Biochemist: The target is a CAP domain-containing protein from Sphingomonas: MLARSARDWARYLARTGKFEHSPDSPWWSGPEGENLWAGTVNYYQPEAMVGLWASEKRAYKAGVFPNNSRTGRVEDVGHYTQLIWEKTGAVGCALERGRNEDFLVCRYTQAGNVLGERPI

The starting nanobody, numbered sequentially, is: EVQLVESGGGLVQAGGSLRLSCAASGFTYSISKMYWYRQAPGKEREWVAAISKGGTTKYADSVKGRFTISRDNSKNTVYLQMNSLKPEDTAVYYCNVETYVPAGFNLFYWGQGTQVTVSS

A model of the two together, with the target as the first chain:
Amino acid sequence: MLARSARDWARYLARTGKFEHSPDSPWWSGPEGENLWAGTVNYYQPEAMVGLWASEKRAYKAGVFPNNSRTGRVEDVGHYTQLIWEKTGAVGCALERGRNEDFLVCRYTQAGNVLGERPI
Amino acid sequence: EVQLVESGGGLVQAGGSLRLSCAASGFTYSISKMYWYRQAPGKEREWVAAISKGGTTKYADSVKGRFTISRDNSKNTVYLQMNSLKPEDTAVYYCNVETYVPAGFNLFYWGQGTQVTVSS
Repeated sequence: MLARSARDWARYLARTGKFEHSPDSPWWSGPEGENLWAGTVNYYQPEAMVGLWASEKRAYKAGVFPNNSRTGRVEDVGHYTQLIWEKTGAVGCALERGRNEDFLVCRYTQAGNVLGERPI
Repeated sequence: EVQLVESGGGLVQAGGSLRLSCAASGFTYSISKMYWYRQAPGKEREWVAAISKGGTTKYADSVKGRFTISRDNSKNTVYLQMNSLKPEDTAVYYCNVETYVPAGFNLFYWGQGTQVTVSS
């Protein structure tokens, strides 16, 4: 379910070259977390893509979301907070190649990044 | 300052109708999907309905044909028209709003809830 949903969106991003979150999902029955990554085609390994999301740990501080960044900007940690979100029990990912960029989409249930909740 | 203002709850006899509203304001990020959930005493919060930015709707089986979700994008407001109400619809109803961050992750916000009580 999650992997198919992720693949459908990653294919759209690859086809269009756009970097945007999915507006609709035919598989949703509730909120799904979504992490997106885009970068130079054939340059990055999948492990490096996830590694870039995980590297946001460097700015991460414990607390109540969205107040989890030492920089004061949730943008600097928001991929990482979804990665570590305790209540999230499932993930599905897809990587698709576009003309100029590779696109990685991961989707999560139960969705993380909920204001007023702690990631862990 | 982000605000989700729910209204329209109350006491109604079985077979009656109520219309809930949830007005969203103060959001920095673009609003995507909007959701209604409910929580009866002693039970887990359950999903009721969802609507995408483009107007695609989905419903829990228990409310199909009786409830209608809609939204007004110019007001960032989601509605739930509840018809043919039953005592088992008694719950606190919550709106939930999904936003996306251009950096490539999403966020979720909960309203404080509005009580719906359906008497027999």

Structural biologist: Every structure and binding outcome here is computed, not measured.

Biochemist: What's the verdict on the nanobody mutation Y109M?

Structural biologist: Favorable: stronger predicted binding, so this becomes the parent. Both side chains at this CDR3 position touch target L115, and binder L107 now joins in. Flexible methionine may fit the leucine better, though the contacts hardly explain the gain.

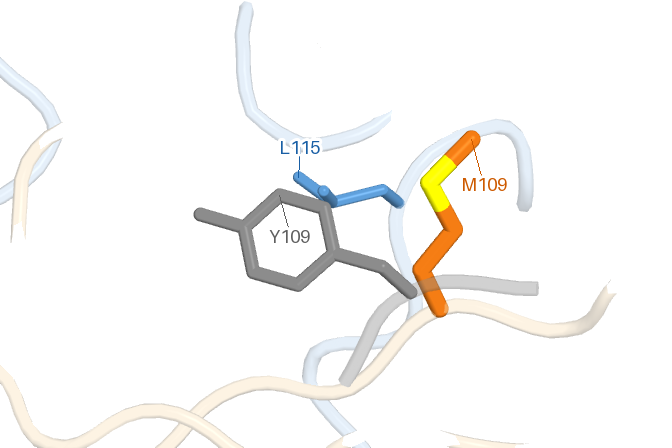
Y109M beside target L115, with the old side chain gray, the new one orange and target residues blue. In every panel, a dashed line is a polar contact in that particular model; only those that persist from model to model count as bonds in the text.

Biochemist: How does K58Y compare with that parent?

Structural biologist: It is predicted to bind just as well, and isn't retained. The CDR2 lysine hydrogen-bonds to the target's P26 backbone and leans on W28, whereas tyrosine only grazes D24. Those lysine contacts seem dispensable.

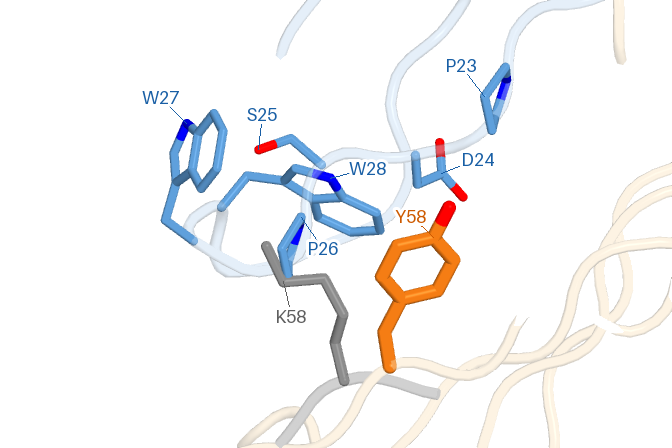
K58Y with target residues P23 through W28.

Biochemist: Would you keep G104A or drop it?

Structural biologist: Predicted binding doesn't shift, so glycine stays. Alanine preserves this CDR3 position's backbone hydrogen bonds to target L36 and H79, and adds contact with F19 and L36. A methyl apparently fits without helping.

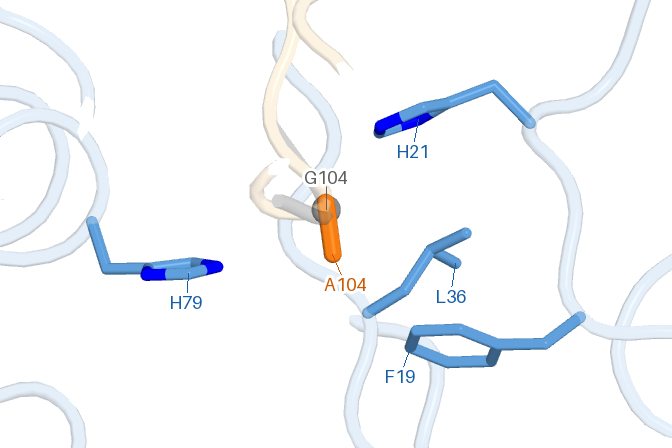
G104A with target F19, H21, L36 and H79.

Biochemist: What's the call on K33M?

Structural biologist: No real change in predicted binding, so the parent stands. The CDR1 lysine hydrogen-bonds to the target's S22 backbone and touches W28, but sits near positively charged R107. Methionine rests against D24 and W27 instead, perhaps trading a lost bond for relief from repulsion.

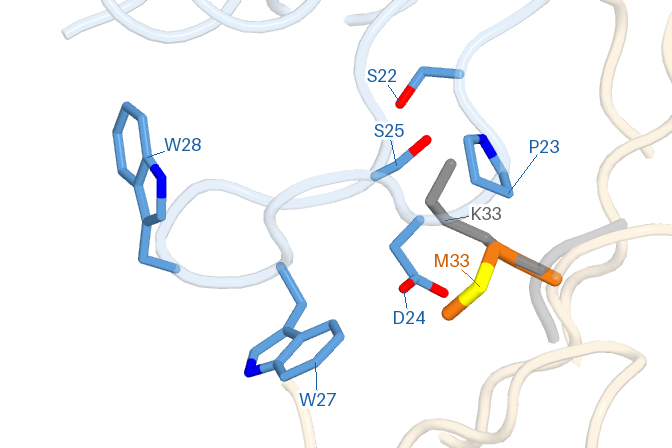
K33M with target S22, D24, W27 and W28.

Biochemist: How does the N96F and Y100H mutant bind?

Structural biologist: More tightly, by prediction, and both CDR3 mutations are carried forward. Asparagine only skims target P31, while phenylalanine settles against it, a typical aromatic-proline pairing. Histidine keeps tyrosine's contact with target H21 but loses those with S22. Better coverage of the proline could explain the gain, but neither mutation is tested alone.

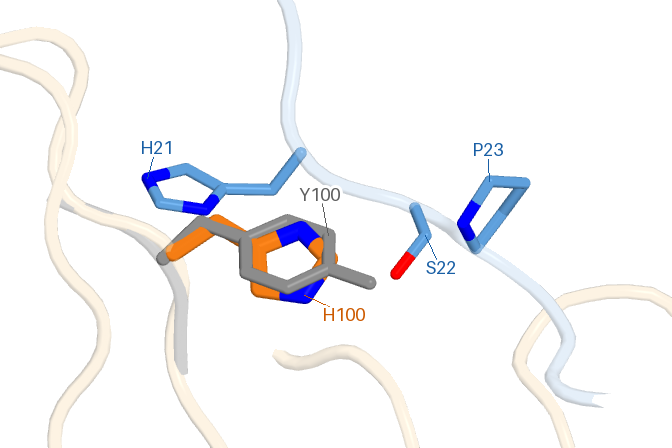
Y100H with target H21, S22 and P23.

Biochemist: Keep or drop G104N?

Structural biologist: Drop it; predicted binding suffers. Like alanine, asparagine retains the backbone bonds and reaches target F19 and L36, but binder V101 loses its hydrogen bond to H21. A larger, polar group probably sits poorly against these hydrophobic neighbors.

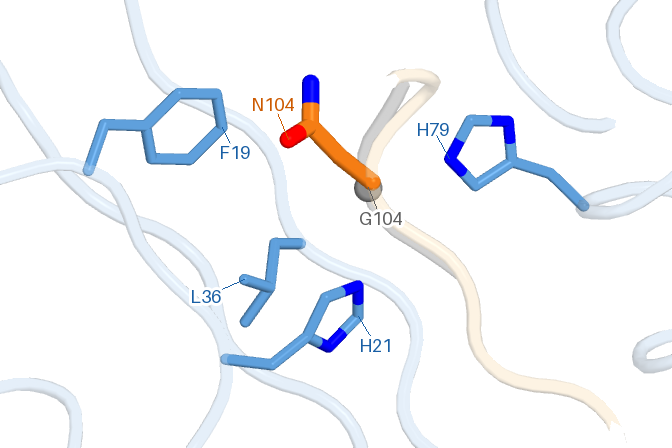
G104N with target F19, H21, L36 and H79.

Biochemist: What's the verdict on S32R with F108M?

Structural biologist: Unfavorable: much weaker predicted binding, so both are discarded. In CDR1, arginine gains a salt bridge to target D24, which serine lacks. In CDR3, methionine loses the ring's contacts with target P31, E32 and G33, and binder N106 loses hydrogen bonds to the E32 and E34 backbone. The ring may brace this stretch, though arginine could share the blame.

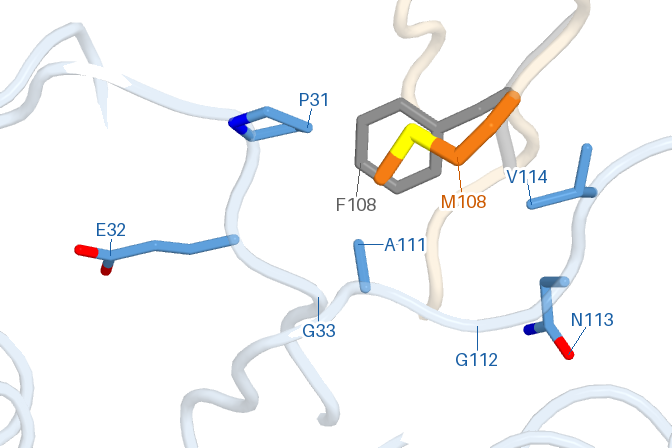
F108M with target P31 to G33 and A111 to V114.

Biochemist: How does M109S compare?

Structural biologist: Its modelled binding matches the parent's, and methionine stays. Serine still touches target L115, as binder V2 now does. Since such a small residue suffices, the earlier gain may owe more to removing tyrosine than to adding methionine.

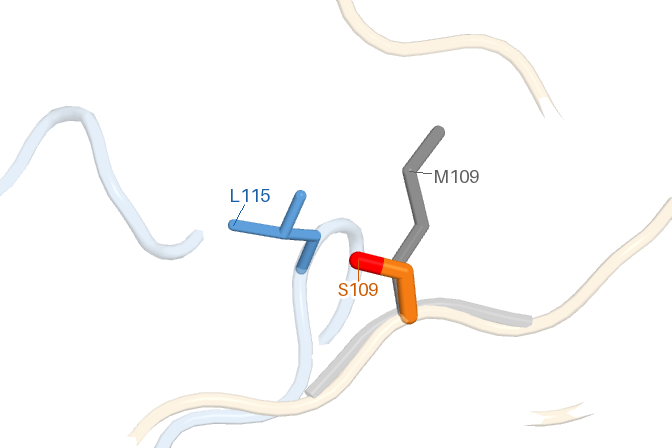
M109S beside target L115.

Biochemist: Would you keep T56I with K58Y?

Structural biologist: Either way; predicted binding holds level, so the parent remains. Neither residue at CDR2 position 56 engages the target steadily. Y58 exchanges lysine's contact with target W28 for contacts with S25 and P26, including a hydrogen bond to the S25 backbone, apparently an even trade.

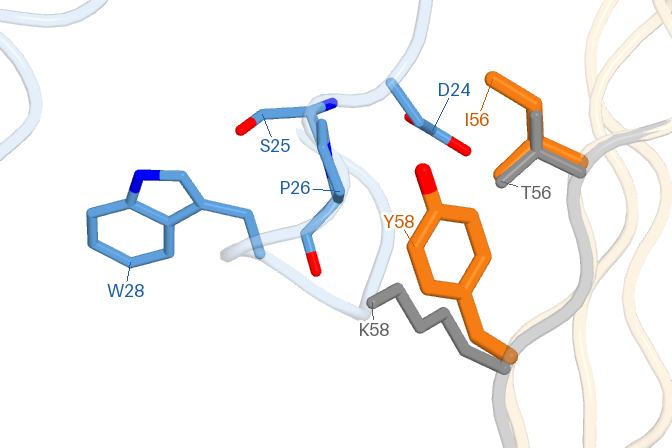
K58Y and T56I with target D24, S25, P26 and W28.

Biochemist: And the verdict on Y35F?

Structural biologist: Indifferent: predicted binding is unchanged, and tyrosine stays. Either CDR1 ring lies against target P31, so the hydroxyl seems to contribute little.

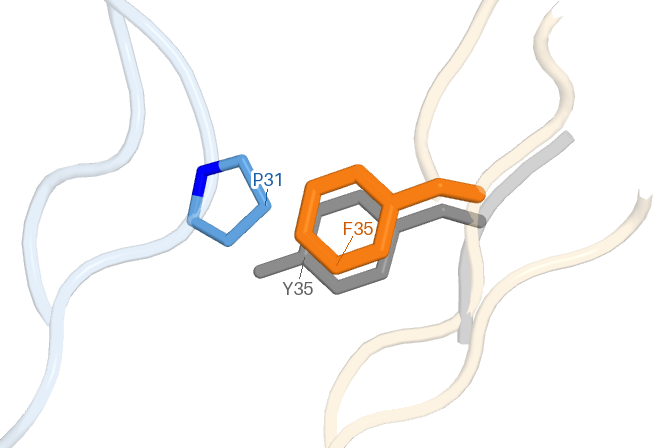
Y35F beside target P31.

Biochemist: How does V101S with A103Y bind?

Structural biologist: More tightly than the parent in the prediction, so both CDR3 mutations are adopted. Serine loses valine's backbone hydrogen bond to target H21. Tyrosine keeps alanine's backbone bond to H79 and lies against helical E75, which loses its hydrogen bond to binder Y29. The ring's added surface may outweigh those losses, but the two mutations' effects can't be separated.

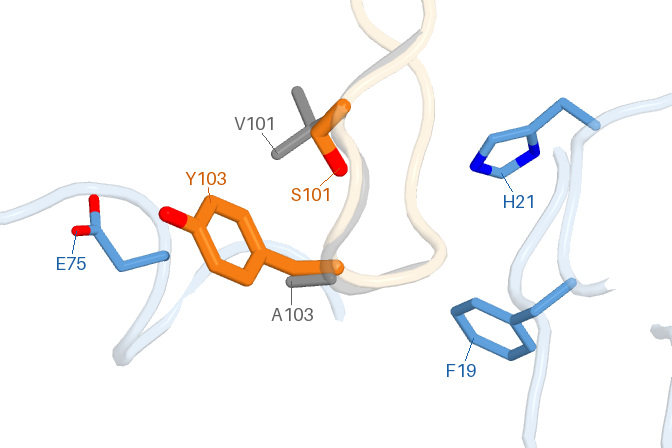
A103Y and V101S with target F19, H21 and E75.

Biochemist: Keep or drop T56S with F108Q?

Structural biologist: Drop it; expected binding weakens. Position 56 loses only glancing contact with target D24 and W27. Glutamine preserves the backbone bonds to target N113 and L115 but, like methionine, leaves P31, E32 and G33. That loss is the likelier cause.

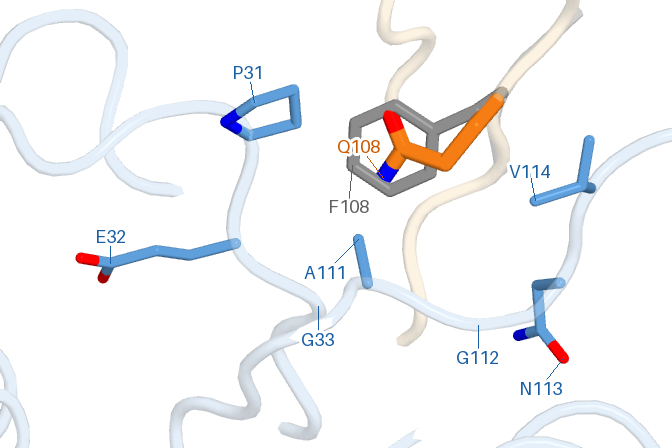
F108Q with target P31 to G33 and A111 to V114.

Biochemist: What's the call on S52T with L107V?

Structural biologist: No real change is predicted, and neither is adopted. In CDR2, threonine keeps serine's hydrogen bond to target D24 and adds contact with W28. In CDR3, valine touches target F65 and L115 as leucine does, so a smaller hydrophobe seems adequate.

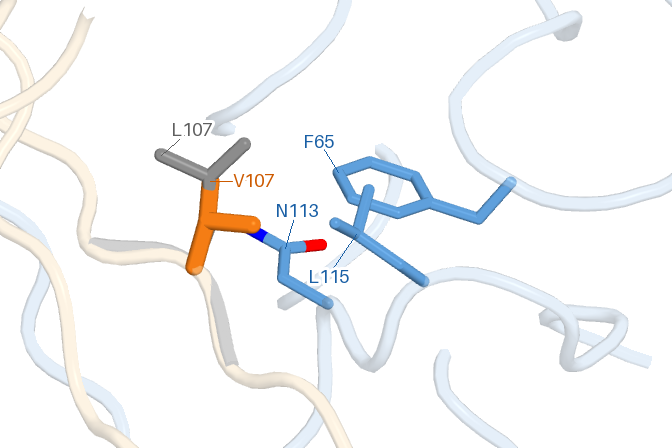
L107V with target F65, N113 and L115.

Biochemist: How does H100Q with F105N compare?

Structural biologist: It binds far more weakly in the model and is set aside. Glutamine stays against target H21 and adds a hydrogen bond to the S22 backbone. At CDR3 position 105, phenylalanine spans target V74, E75, G78 and H79, while asparagine reaches only G78 and H79. Uncovering that helical surface probably costs the most.

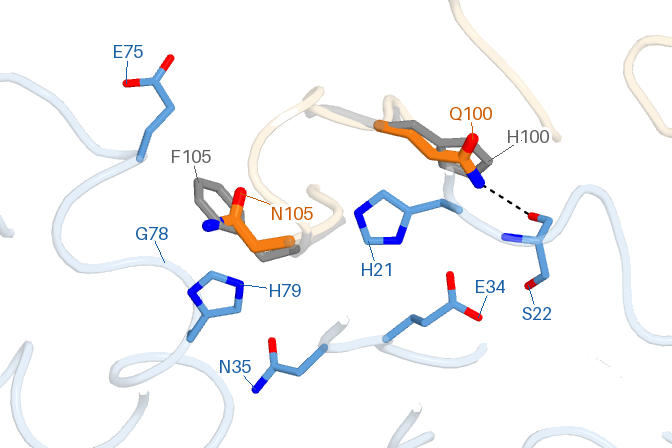
F105N and H100Q with target H21, S22, E75, G78 and H79.

Biochemist: Would you keep F105L with L107F?

Structural biologist: No; predicted binding falls sharply. F107 retains target F65 and L115 and adds N113, but L105 loses V74 and E75, just as asparagine does. Hydrophobicity without sufficient reach seems inadequate at 105, although the bulkier 107 may also contribute.

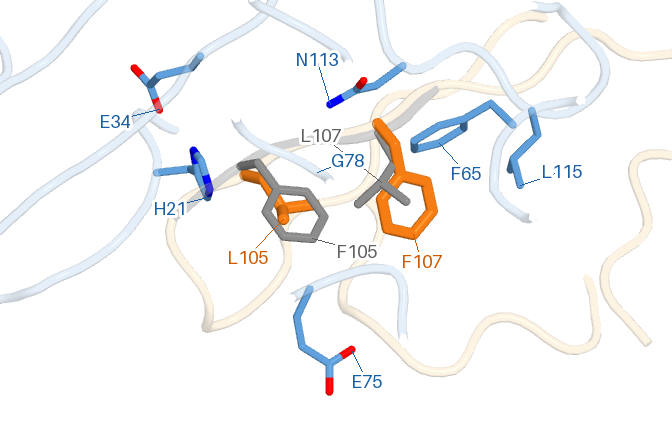
F105L and L107F with target F65, E75, G78, N113 and L115.

Biochemist: What's the verdict on I51V with F108Q?

Structural biologist: Unfavorable: weaker predicted binding, so the parent stands. CDR2 position 51 gives up only a faint touch on target W27, while glutamine again abandons P31, E32 and G33. A setback with a different peripheral partner strengthens the case against F108Q.

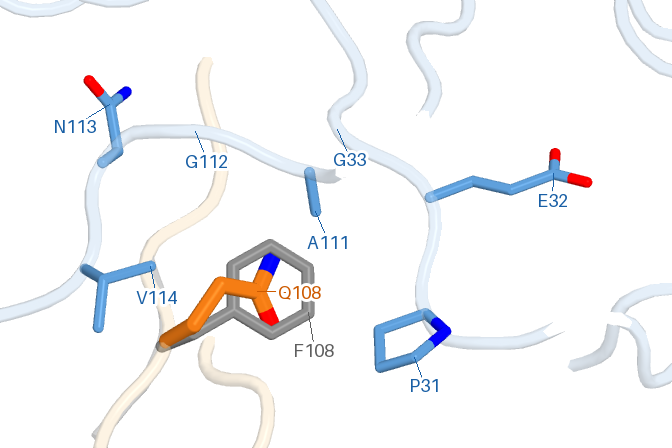
F108Q with target P31 to G33 and A111 to V114.

Biochemist: How does S52I bind?

Structural biologist: Just as the parent does, by prediction, so serine stays. Isoleucine touches target D24 but cannot hydrogen-bond to it, suggesting that serine's bond isn't essential.

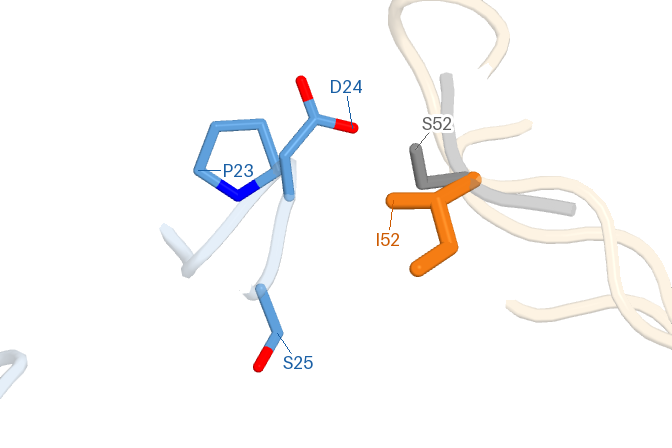
S52I with target P23, D24 and S25.

Biochemist: Keep or drop F96L with F105W?

Structural biologist: Drop it; modelled binding declines. Leucine still meets target P31, and tryptophan touches the same helical residues as phenylalanine, so the contacts don't explain it. Tryptophan may be too bulky, or leucine may cover the proline less well.

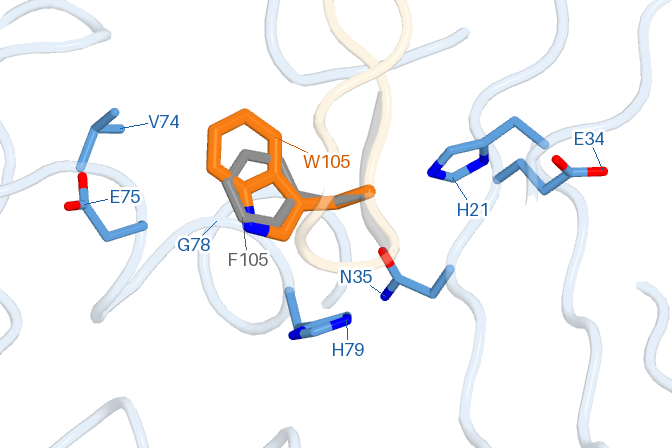
F105W with target H21, V74, E75, G78 and H79.

Biochemist: Which design comes out best overall?

Structural biologist: The one carrying N96F, Y100H, V101S, A103Y and Y109M, all in CDR3. It is predicted to bind far better than the start, with a confidently modelled interface.

Its sequence is: EVQLVESGGGLVQAGGSLRLSCAASGFTYSISKMYWYRQAPGKEREWVAAISKGGTTKYADSVKGRFTISRDNSKNTVYLQMNSLKPEDTAVYYCFVETHSPYGFNLFMWGQGTQVTVSS

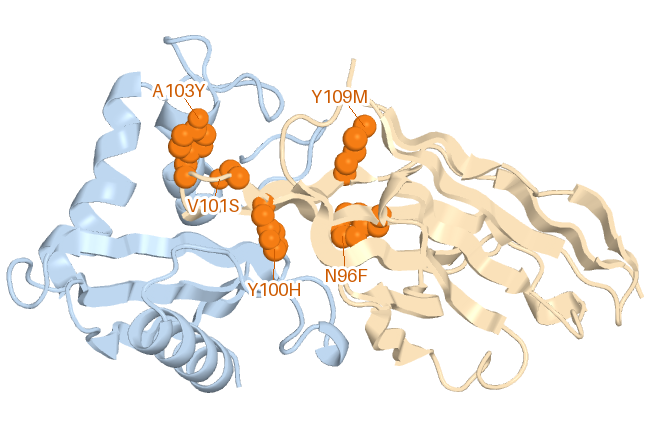
The final complex, with the target pale blue, the binder pale orange and side chains that differ from the start as orange spheres.

Biochemist: So what does this target want from a binder?

Structural biologist: The predictions favor an interface carried by CDR3. Its backbone at 104, 106 and 108 hydrogen-bonds to target L36, E34, N113 and L115. Phenylalanine is preferred at binder 105, against target V74, E75, G78 and H79, and at binder 108, reaching across to P31, E32 and G33. Every mutant replacing either ring fares worse, though each carries a second mutation.

They also favor glycine or alanine at 104, a modest hydrophobe at 107, and methionine or serine at 109. F96 against target P31 helps when paired with H100, as does Y103 against target E75 when paired with S101. The mutations tried at binder 33, 35, 52, 56 and 58 bring no predicted gain. Avoid asparagine at 104, and avoid giving up the phenylalanines at 105 and 108, since polar contacts added elsewhere don't appear to compensate.